Antibody variants against a charged sheet of Nannocystis SpoOM

The site on the SpoOM protein of Nannocystis posed a problem of mixed chemistry. Its strands carried many arginines and lysines among acidic, aliphatic and aromatic side chains, and its loops added further polar groups. An antibody Fv had to cover the nonpolar patches while compensating for the water stripped from nearby charges. No assay was performed, and all structures and effects on binding were computed predictions.

Target sequence: MSFIDRIKHAIVGNGEGIALRDLQTAVRAGEDLRGTLELVGGEHDVNLEGVLLRLDEERLIYDNPRHGDFDFWREAAAVTIPLGRSLAPGERLQVPVVLRLPPDLEPSATHRRYRVTAKLQASGRHPKASALVDVVA

Starting Fv: VH: EVQLVQSGAEVKKPGESLKISCKGSGYDFTRYDIGWVRQMPGKGLEWMGMIFSYYVNAYYSEKFKVQVTISADKSISTAYLQWSSLKASDTAMYYCARIDVKLFNPLDYWGQGTLVTVSS VL: DIVMTQTPLSLSVTPGQPASISCRSSQSLLKQWQDNDLHWYLQKPGQSPQLLIYEASNRFSGVPDRFSGSGSGTDFTLKISRVEAEDVGVYYCMQVYDRNRTFGQGTKVEIK

Here is the predicted structure of the unmutated complex.
Amino acid sequence: MSFIDRIKHAIVGNGEGIALRDLQTAVRAGEDLRGTLELVGGEHDVNLEGVLLRLDEERLIYDNPRHGDFDFWREAAAVTIPLGRSLAPGERLQVPVVLRLPPDLEPSATHRRYRVTAKLQASGRHPKASALVDVVA
Amino acid sequence: EVQLVQSGAEVKKPGESLKISCKGSGYDFTRYDIGWVRQMPGKGLEWMGMIFSYYVNAYYSEKFKVQVTISADKSISTAYLQWSSLKASDTAMYYCARIDVKLFNPLDYWGQGTLVTVSS
Amino acid sequence: DIVMTQTPLSLSVTPGQPASISCRSSQSLLKQWQDNDLHWYLQKPGQSPQLLIYEASNRFSGVPDRFSGSGSGTDFTLKISRVEAEDVGVYYCMQVYDRNRTFGQGTKVEIK
């Protein structure tokens, strides 16, 4: 319940529900991060172009010399999953998602954590859902 | 039913130490971070710093970096804000708030606040 | 430090009329994937602040749809399409682009 509730709270307020479900909470470098993206249609038909799935790394850098860069969260891996279909009002759609982690990805640690984000590419709107992921050795 | 419950109001004298607490419930404490926000009487909100609840590492804004200590005990889902030597200028309301990394780091739930009054 | 500047600092609104609050940052808050590291809060009289909008434009759970956020980079706007009595309080934007996070000065909204 709490895991699903955290995912469902990632996207609110635009009429198209998006959530990451059944997501692995731990995964090894070089292996696949798997889950299911659940979509719920809003008030209007929308065209679903695809899903961007991105794993971001946060490094806890006490004295970062760069101002305004991505050192809080940096892209560690990404994939675009094409959909090419419509979503009707109230329709529920489940999309399997898979992201291969780089084999040299550093494990989660005291100063390193990971977040996976699914960003929907739809007509007019790009809702997001995200979750924390432990990269294990 | 996410709740952050802070310790009660404090009346202290300059030079005294103080440790106030923020207990999280209704969620997995280790999957969210805790931030501290100061509000001086009649003024706006000021970011003080945060603690990563999983790693128990604190970060401070430059203004507060030597003024306070931020800590946590994840076994009891509690974060702390601590002064070794209070000043009258520390009189303020202090809020803890949960940082939701999944929503890209907003303060999604806030404690009720702890009023600290420091006077001679 | 990233300076957050809100305008106006005070706003008096007839009930049912729209309101608009501006927040401007001293540097761009835009990150990869067009993420904007800006959030909006409301502090009602005598209460703790509450989250309204995260990432510039996303309503937090339970926030009425009369609240909307927009903007990107350096210029952000919070709009209330029809102000109600319960909307009274001080509105703050906050940047989380860097570790030394900063709030705007606040915008006090009142009913006239």

Residues were numbered sequentially along each chain, not by an antibody scheme. Those marked heavy or light belonged to the binder.

Trial 1. The binder bearing light D35S and light R99K was predicted to stick to the target far worse than the starting design. Light D35 had formed salt bridges with target R54 and K128, and light R99 had rested against target F72. The variant could not be placed reliably, so its contacts were unknown. Losing a carboxylate beside basic residues was a plausible cost, but the mutations were not separated. Neither was kept.

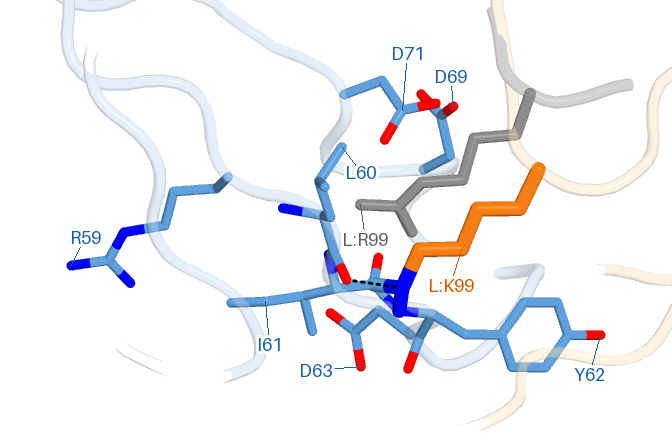
Light R99K near target R59, L60, Y62, D69 and D71, with the old side chain in gray, the new one in orange and target residues in blue. In every panel, a dashed line is a polar contact in that particular model; the text follows the consensus of the predictions, so the two can differ.

Trial 2. Once heavy Y55E was introduced, the modelled interaction weakened. The tyrosine had lain against target A109, T110, R112 and R113 and hydrogen-bonded to the R112 backbone. No dependable pose emerged for the glutamate variant. A carboxylate probably could not replace the ring's nonpolar surface, even with arginines nearby. The starting design was retained.

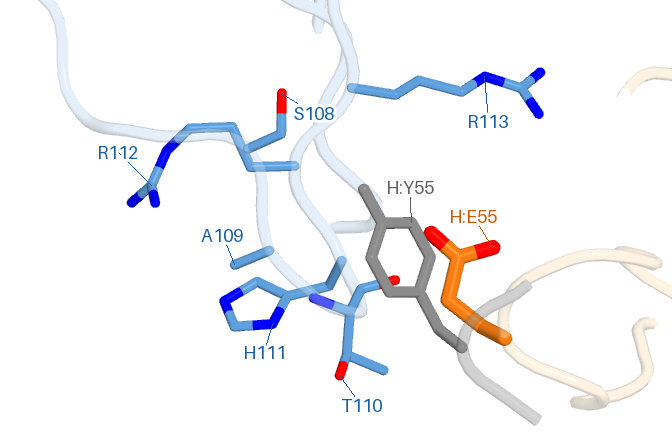
Heavy Y55E beside the target stretch from S108 to R113.

Trial 3. Together, heavy R31E and heavy N57F left predicted binding basically where it was. Heavy R31 had packed against target L132 and paired with D134, whereas the glutamate only grazed L132. At heavy 57, phenylalanine turned a marginal contact with target L60 into real packing, and the pose shifted. A loss and a gain may have cancelled. Neither mutation was carried forward.

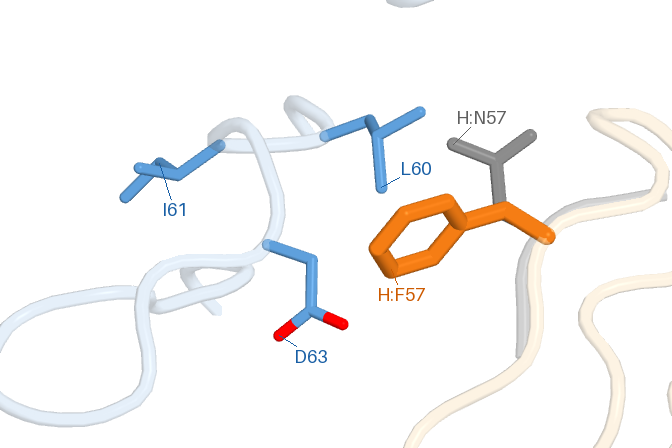
Heavy N57F near target L60, I61 and D63, with the old binder superimposed on the new pose.

Trial 4. The variant carried heavy F52Y and light Q32Y; its computed affinity roughly matched the best design so far. Heavy Y52 kept the contact with target L60 and added Y62 and R113. Light Q32 had only brushed target R54 and E75, while its replacement packed against R54 and W73 and hydrogen-bonded to the W73 backbone. Heavy N57 and Y59 also gained contacts, but light D35 lost its salt bridge to target R54, which perhaps offset the additions. The pair was set aside.

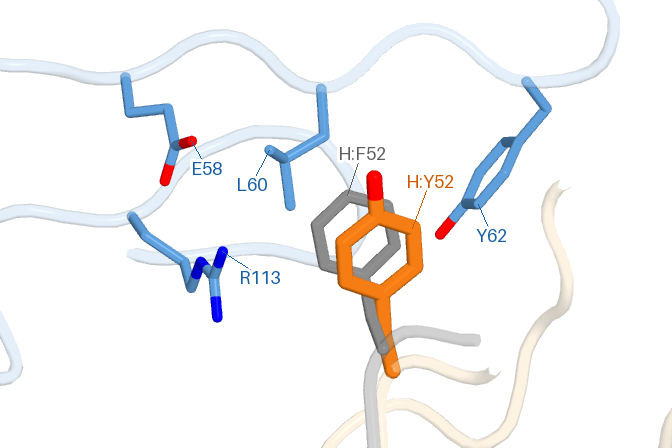
Heavy F52Y among target E58, L60, Y62 and R113.

Trial 5. With heavy Y54Q introduced, binding was expected to improve. The tyrosine, in CDR-H2, had made no lasting target contact, whereas glutamine hydrogen-bonded to the backbone of target A109. The pose moved, bringing heavy F52 against target F70 and light R99 against target D69. A flexible amide seemed better suited than a bulky ring to this loop's backbone. The variant became the best design so far.

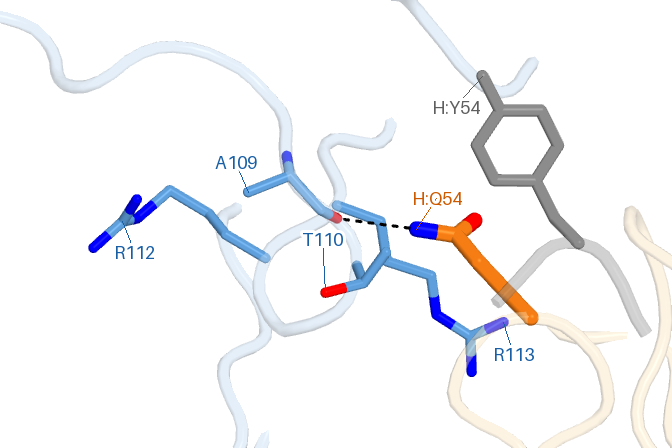
Heavy Y54Q beside target A109, T110, R112 and R113.

Trial 6. The binder bearing heavy F52S and heavy F104H was predicted to hold the target far less well than the best design so far. Heavy F52 had contacted target F70, and heavy F104, in CDR-H3, had lain across target R115, T117 and K128. The new complex was too uncertain to interpret. Phenyl rings can cover both aromatic neighbors and the aliphatic stems of basic side chains, so either polar replacement might have removed useful packing. Both were dropped.

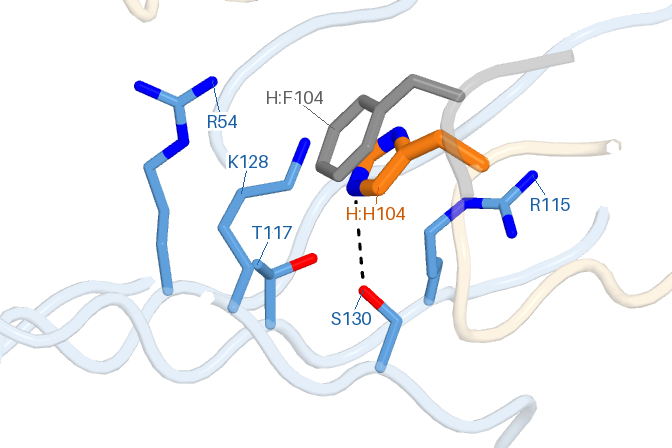
Heavy F104H with target R54, R115, T117, K128 and S130.

Trial 7. Once heavy Y55K and light R59N were introduced, the computed interaction weakened. Heavy Y55 had hydrogen-bonded to target E58 and packed against F70, T110, H111 and R113; lysine retained only T110. Light R59 gave up a hydrogen bond to target N14, and the asparagine merely skimmed target I11. In the altered pose, heavy F52 reached target L60 and heavy N57 reached target Y62. Lost packing and a positive charge near target arginines could have contributed to the decline, as could the light-chain change. Neither mutation was kept.

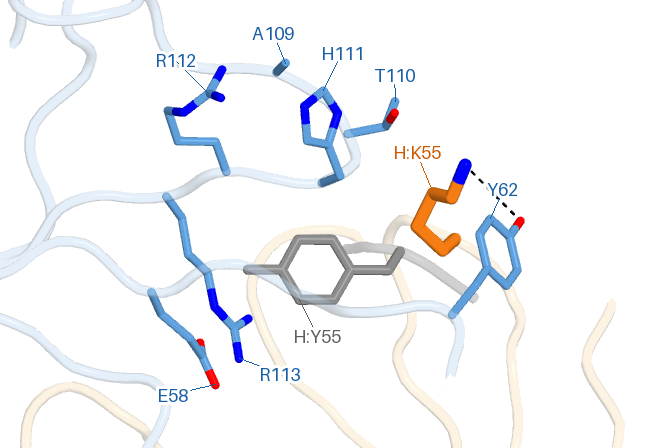
Heavy Y55K near target E58, Y62, T110, H111 and R113.

Trial 8. Heavy A58Y and heavy K102T together pushed predicted binding upward. Heavy A58 had shared a main-chain hydrogen bond with target P65, but the tyrosine had no persistent partner. Heavy T102, like the lysine, packed against target S130 and A131 and bonded to S130 through its own backbone. Heavy Y55 gained target L60, while light R99 lost target D69. These contacts did not explain the gain, although removing a positive charge from a basic neighborhood may have helped. Both mutations were carried forward.

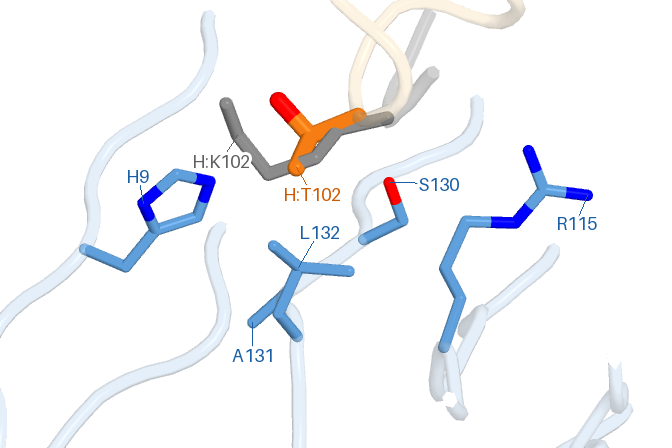
Heavy K102T with target H9, R115, S130, A131 and L132.

Trial 9. The variant carried heavy Y55V and light R59T; modelled affinity stayed about level with the best design so far. Valine preserved packing against target L60, T110 and H111 but lost R112, R113 and the hydrogen bond to E58. Light 59 went from a faint contact with target V12 to a main-chain hydrogen bond with I11, and heavy Q54 picked up target L60 and the T110 backbone. A smaller nonpolar residue thus appeared tolerable at heavy 55 in this pairing. The pair was not adopted.

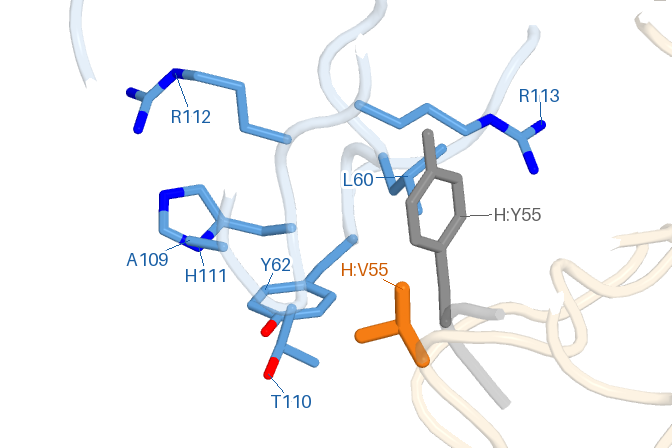
Heavy Y55V near target L60, Y62, T110, H111 and R113.

Trial 10. With heavy L103V and light D35Y introduced, binding was expected to weaken greatly. Heavy 103 exchanged a glancing contact with target S130 for packing against H9. Light D35 had sat at the edge of contact with target K119 and K128, and the tyrosine leaned on K128. The pose changed: heavy F52 gained target R113 and heavy Y55 gained A109, but heavy Y55 lost target L60 and H111, and heavy F104 lost T117. As in trial 1, removing the acid at light 35 was a possible cause that was not isolated. Both mutations were discarded.

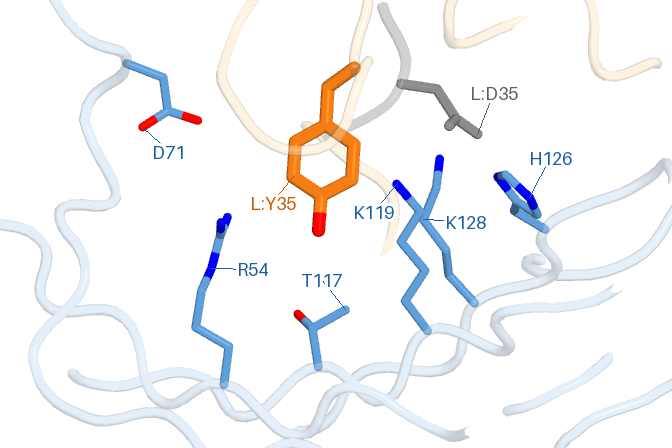
Light D35Y among target R54, T117, K119, H126 and K128.

Trial 11. Once heavy Y55F and light Y97W were introduced, the predicted interaction strengthened. Heavy Y55 had hydrogen-bonded to target E58 and packed against L60 and T110 through R113, yet the phenylalanine held no consistent contact in the rearranged complex. Light 97 only brushed target F72, before and after. Heavy V56 gained packing against target T110, and heavy N57 a hydrogen bond to its backbone. The mutated residues' own contacts left the improvement unexplained. Both mutations joined the best design so far.

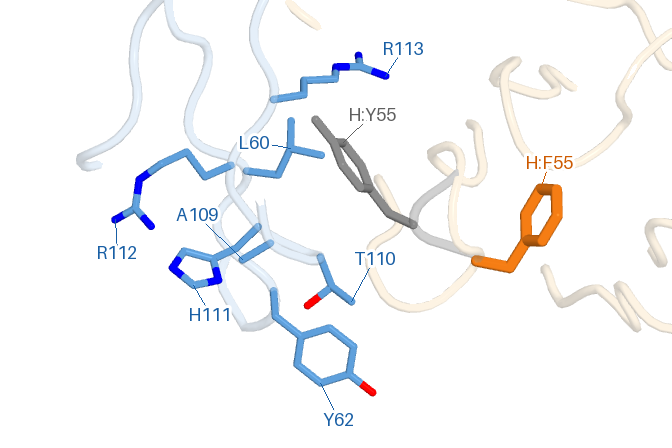
Heavy Y55F beside target L60, Y62 and A109 through R113.

Trial 12. Heavy V56M and light W33D together moved computed binding upward. Heavy V56 had touched target Y62 and T110, while methionine found no stable partner. Light D33 kept the backbone hydrogen bond to target K119 but gave up the tryptophan's packing against L52, R54, T117 and K119. As the binder resettled, heavy F52 traded target L60 for F70 and F72, and heavy R31 met target L132. Heavy N57 lost its bond to target T110, and light R99 a salt bridge to target E58. An acid may have suited this basic patch, but neither mutation could be credited alone. Both were kept.

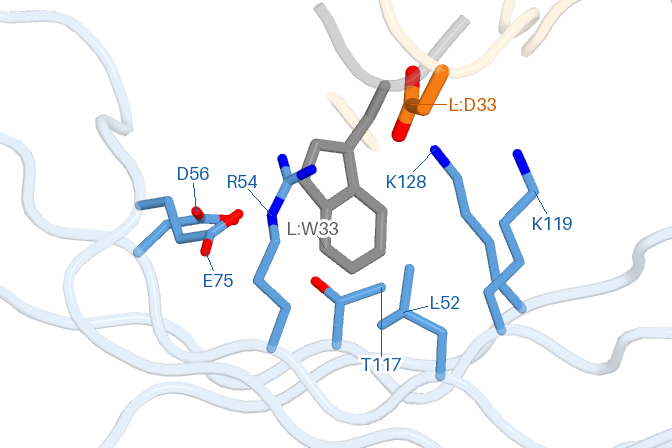
Light W33D near target L52, R54, T117, K119 and K128.

Trial 13. The variant carried heavy F55Y alone; predicted affinity fell far below the best design so far. By then heavy F55 was nestled among target E58, L60, F70, T110, H111 and R113. Tyrosine added hydrogen bonds to the side chain and backbone of E58 but no longer packed against L60, F70 or R113. Heavy Q54 gained target T110, while heavy N57 lost target L60 and D63. Satisfying the hydroxyl apparently drew the ring out of a more valuable packing arrangement. Phenylalanine stayed.

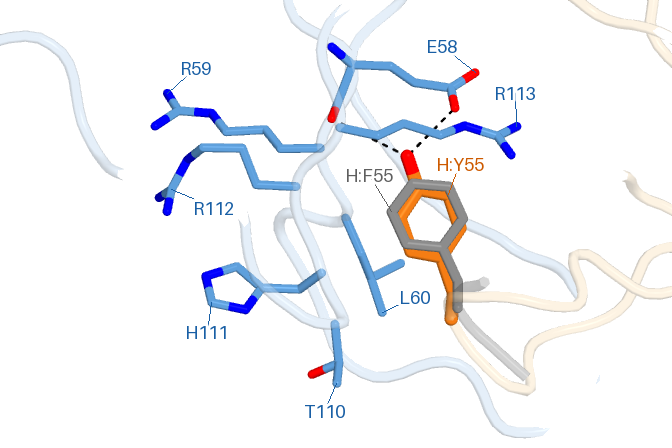
Heavy F55Y among target E58, L60, T110, H111 and R113.

Trial 14. With heavy R31V and light E55Y introduced, binding was expected to drop sharply. Heavy R31 had paired with target D134 and packed against L132, whereas valine scarcely reached L132 or R113. Light E55 had formed a salt bridge with target K128, which tyrosine replaced with a hydrogen bond and packing. Light Y54 gained a bond to the target H9 backbone, but heavy V101 lost target W73 and light R99 lost target G68. The missing ion pairs were a likely cost, in unknown proportions. Neither mutation was retained.

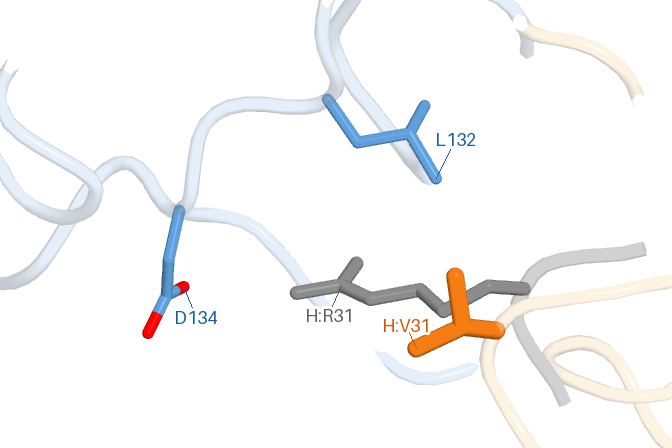
Heavy R31V beside target L132 and D134.

Trial 15. The binder bearing heavy N57V and light D33W was predicted to stick less well than the best design so far. Heavy N57 had packed against target L60 and F70 and hydrogen-bonded to D63 and the G68 backbone; valine kept only L60. Light W33 preserved the backbone bond to target K119 and added packing against L52, R54 and A78, and heavy Y58 gained a main-chain bond to target P65. These additions apparently did not repay the polar groups removed, and the pair was rejected.

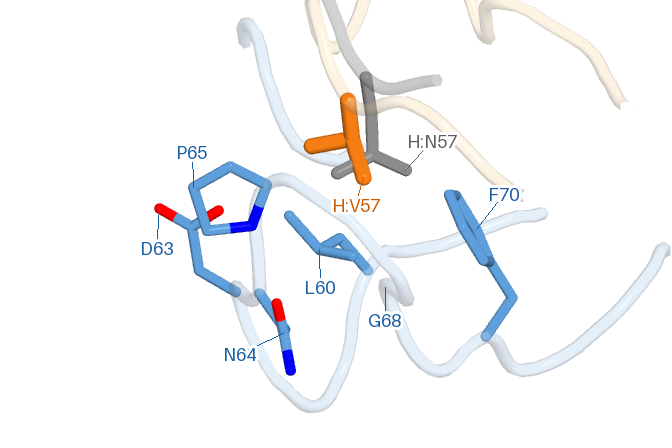
Heavy N57V near target L60, D63, P65, G68 and F70.

Trial 16. Once heavy N57V was introduced by itself, the modelled interaction weakened. Valine packed against target L60, P65 and F70 but could not reproduce the amide's hydrogen bonds to D63 and G68. Heavy Y59 also lost target H67. The mutation was therefore unfavorable without light D33W, probably because this target loop needed a polar partner. Asparagine was retained.

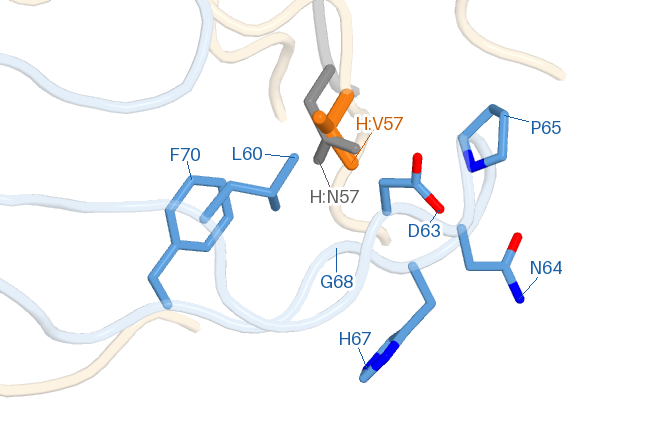
Heavy N57V with target L60, D63, P65, H67, G68 and F70.

The best design overall came from trial 12. It carried heavy Y54Q, Y55F, V56M, A58Y and K102T with light W33D and Y97W. It was predicted to bind far better than the start, and its interface was modelled with confidence.

Final Fv: VH: EVQLVQSGAEVKKPGESLKISCKGSGYDFTRYDIGWVRQMPGKGLEWMGMIFSQFMNYYYSEKFKVQVTISADKSISTAYLQWSSLKASDTAMYYCARIDVTLFNPLDYWGQGTLVTVSS VL: DIVMTQTPLSLSVTPGQPASISCRSSQSLLKQDQDNDLHWYLQKPGQSPQLLIYEASNRFSGVPDRFSGSGSGTDFTLKISRVEAEDVGVYYCMQVWDRNRTFGQGTKVEIK

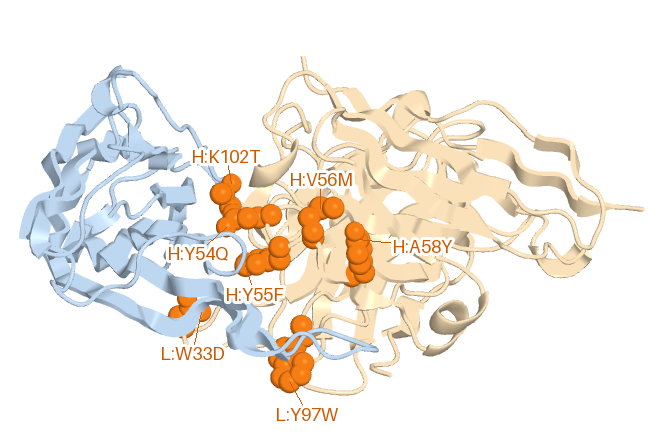
The whole final complex, with the target in pale blue, the binder in pale orange and side chains that differ from the start as orange spheres.

The predictions were clearest in CDR-H2, where single mutations isolated the effects. They favored glutamine at heavy 54 to bond with the backbone of target A109 and R112, phenylalanine at heavy 55 to pack among target L60, F70, H111 and R113, and asparagine at heavy 57 to engage target D63 and G68.

Paired mutations gave less direct support for aromatic rings at heavy 52, against target F70 and F72, and at heavy 104, across target R115 and K128. They also favored acids at light 35 and 55 facing the lysine patch of target K119 and K128. The final model further paired heavy D33 with target R113 and heavy R31 with target D134, although heavy R31 was replaceable in one combination. Heavy V101, heavy T102 and light D33 held target R115, S130 and K119, respectively, through their backbones.

The predictions argued against a charged side chain at heavy 55, or a ring hydroxyl there in the final setting, and against valine at heavy 57. They also disfavored combinations that removed the acid at light 35 or 55, or made heavy 52 and 104 polar. Overall they favored matched charges, well-placed amides and snug nonpolar packing over added bulk.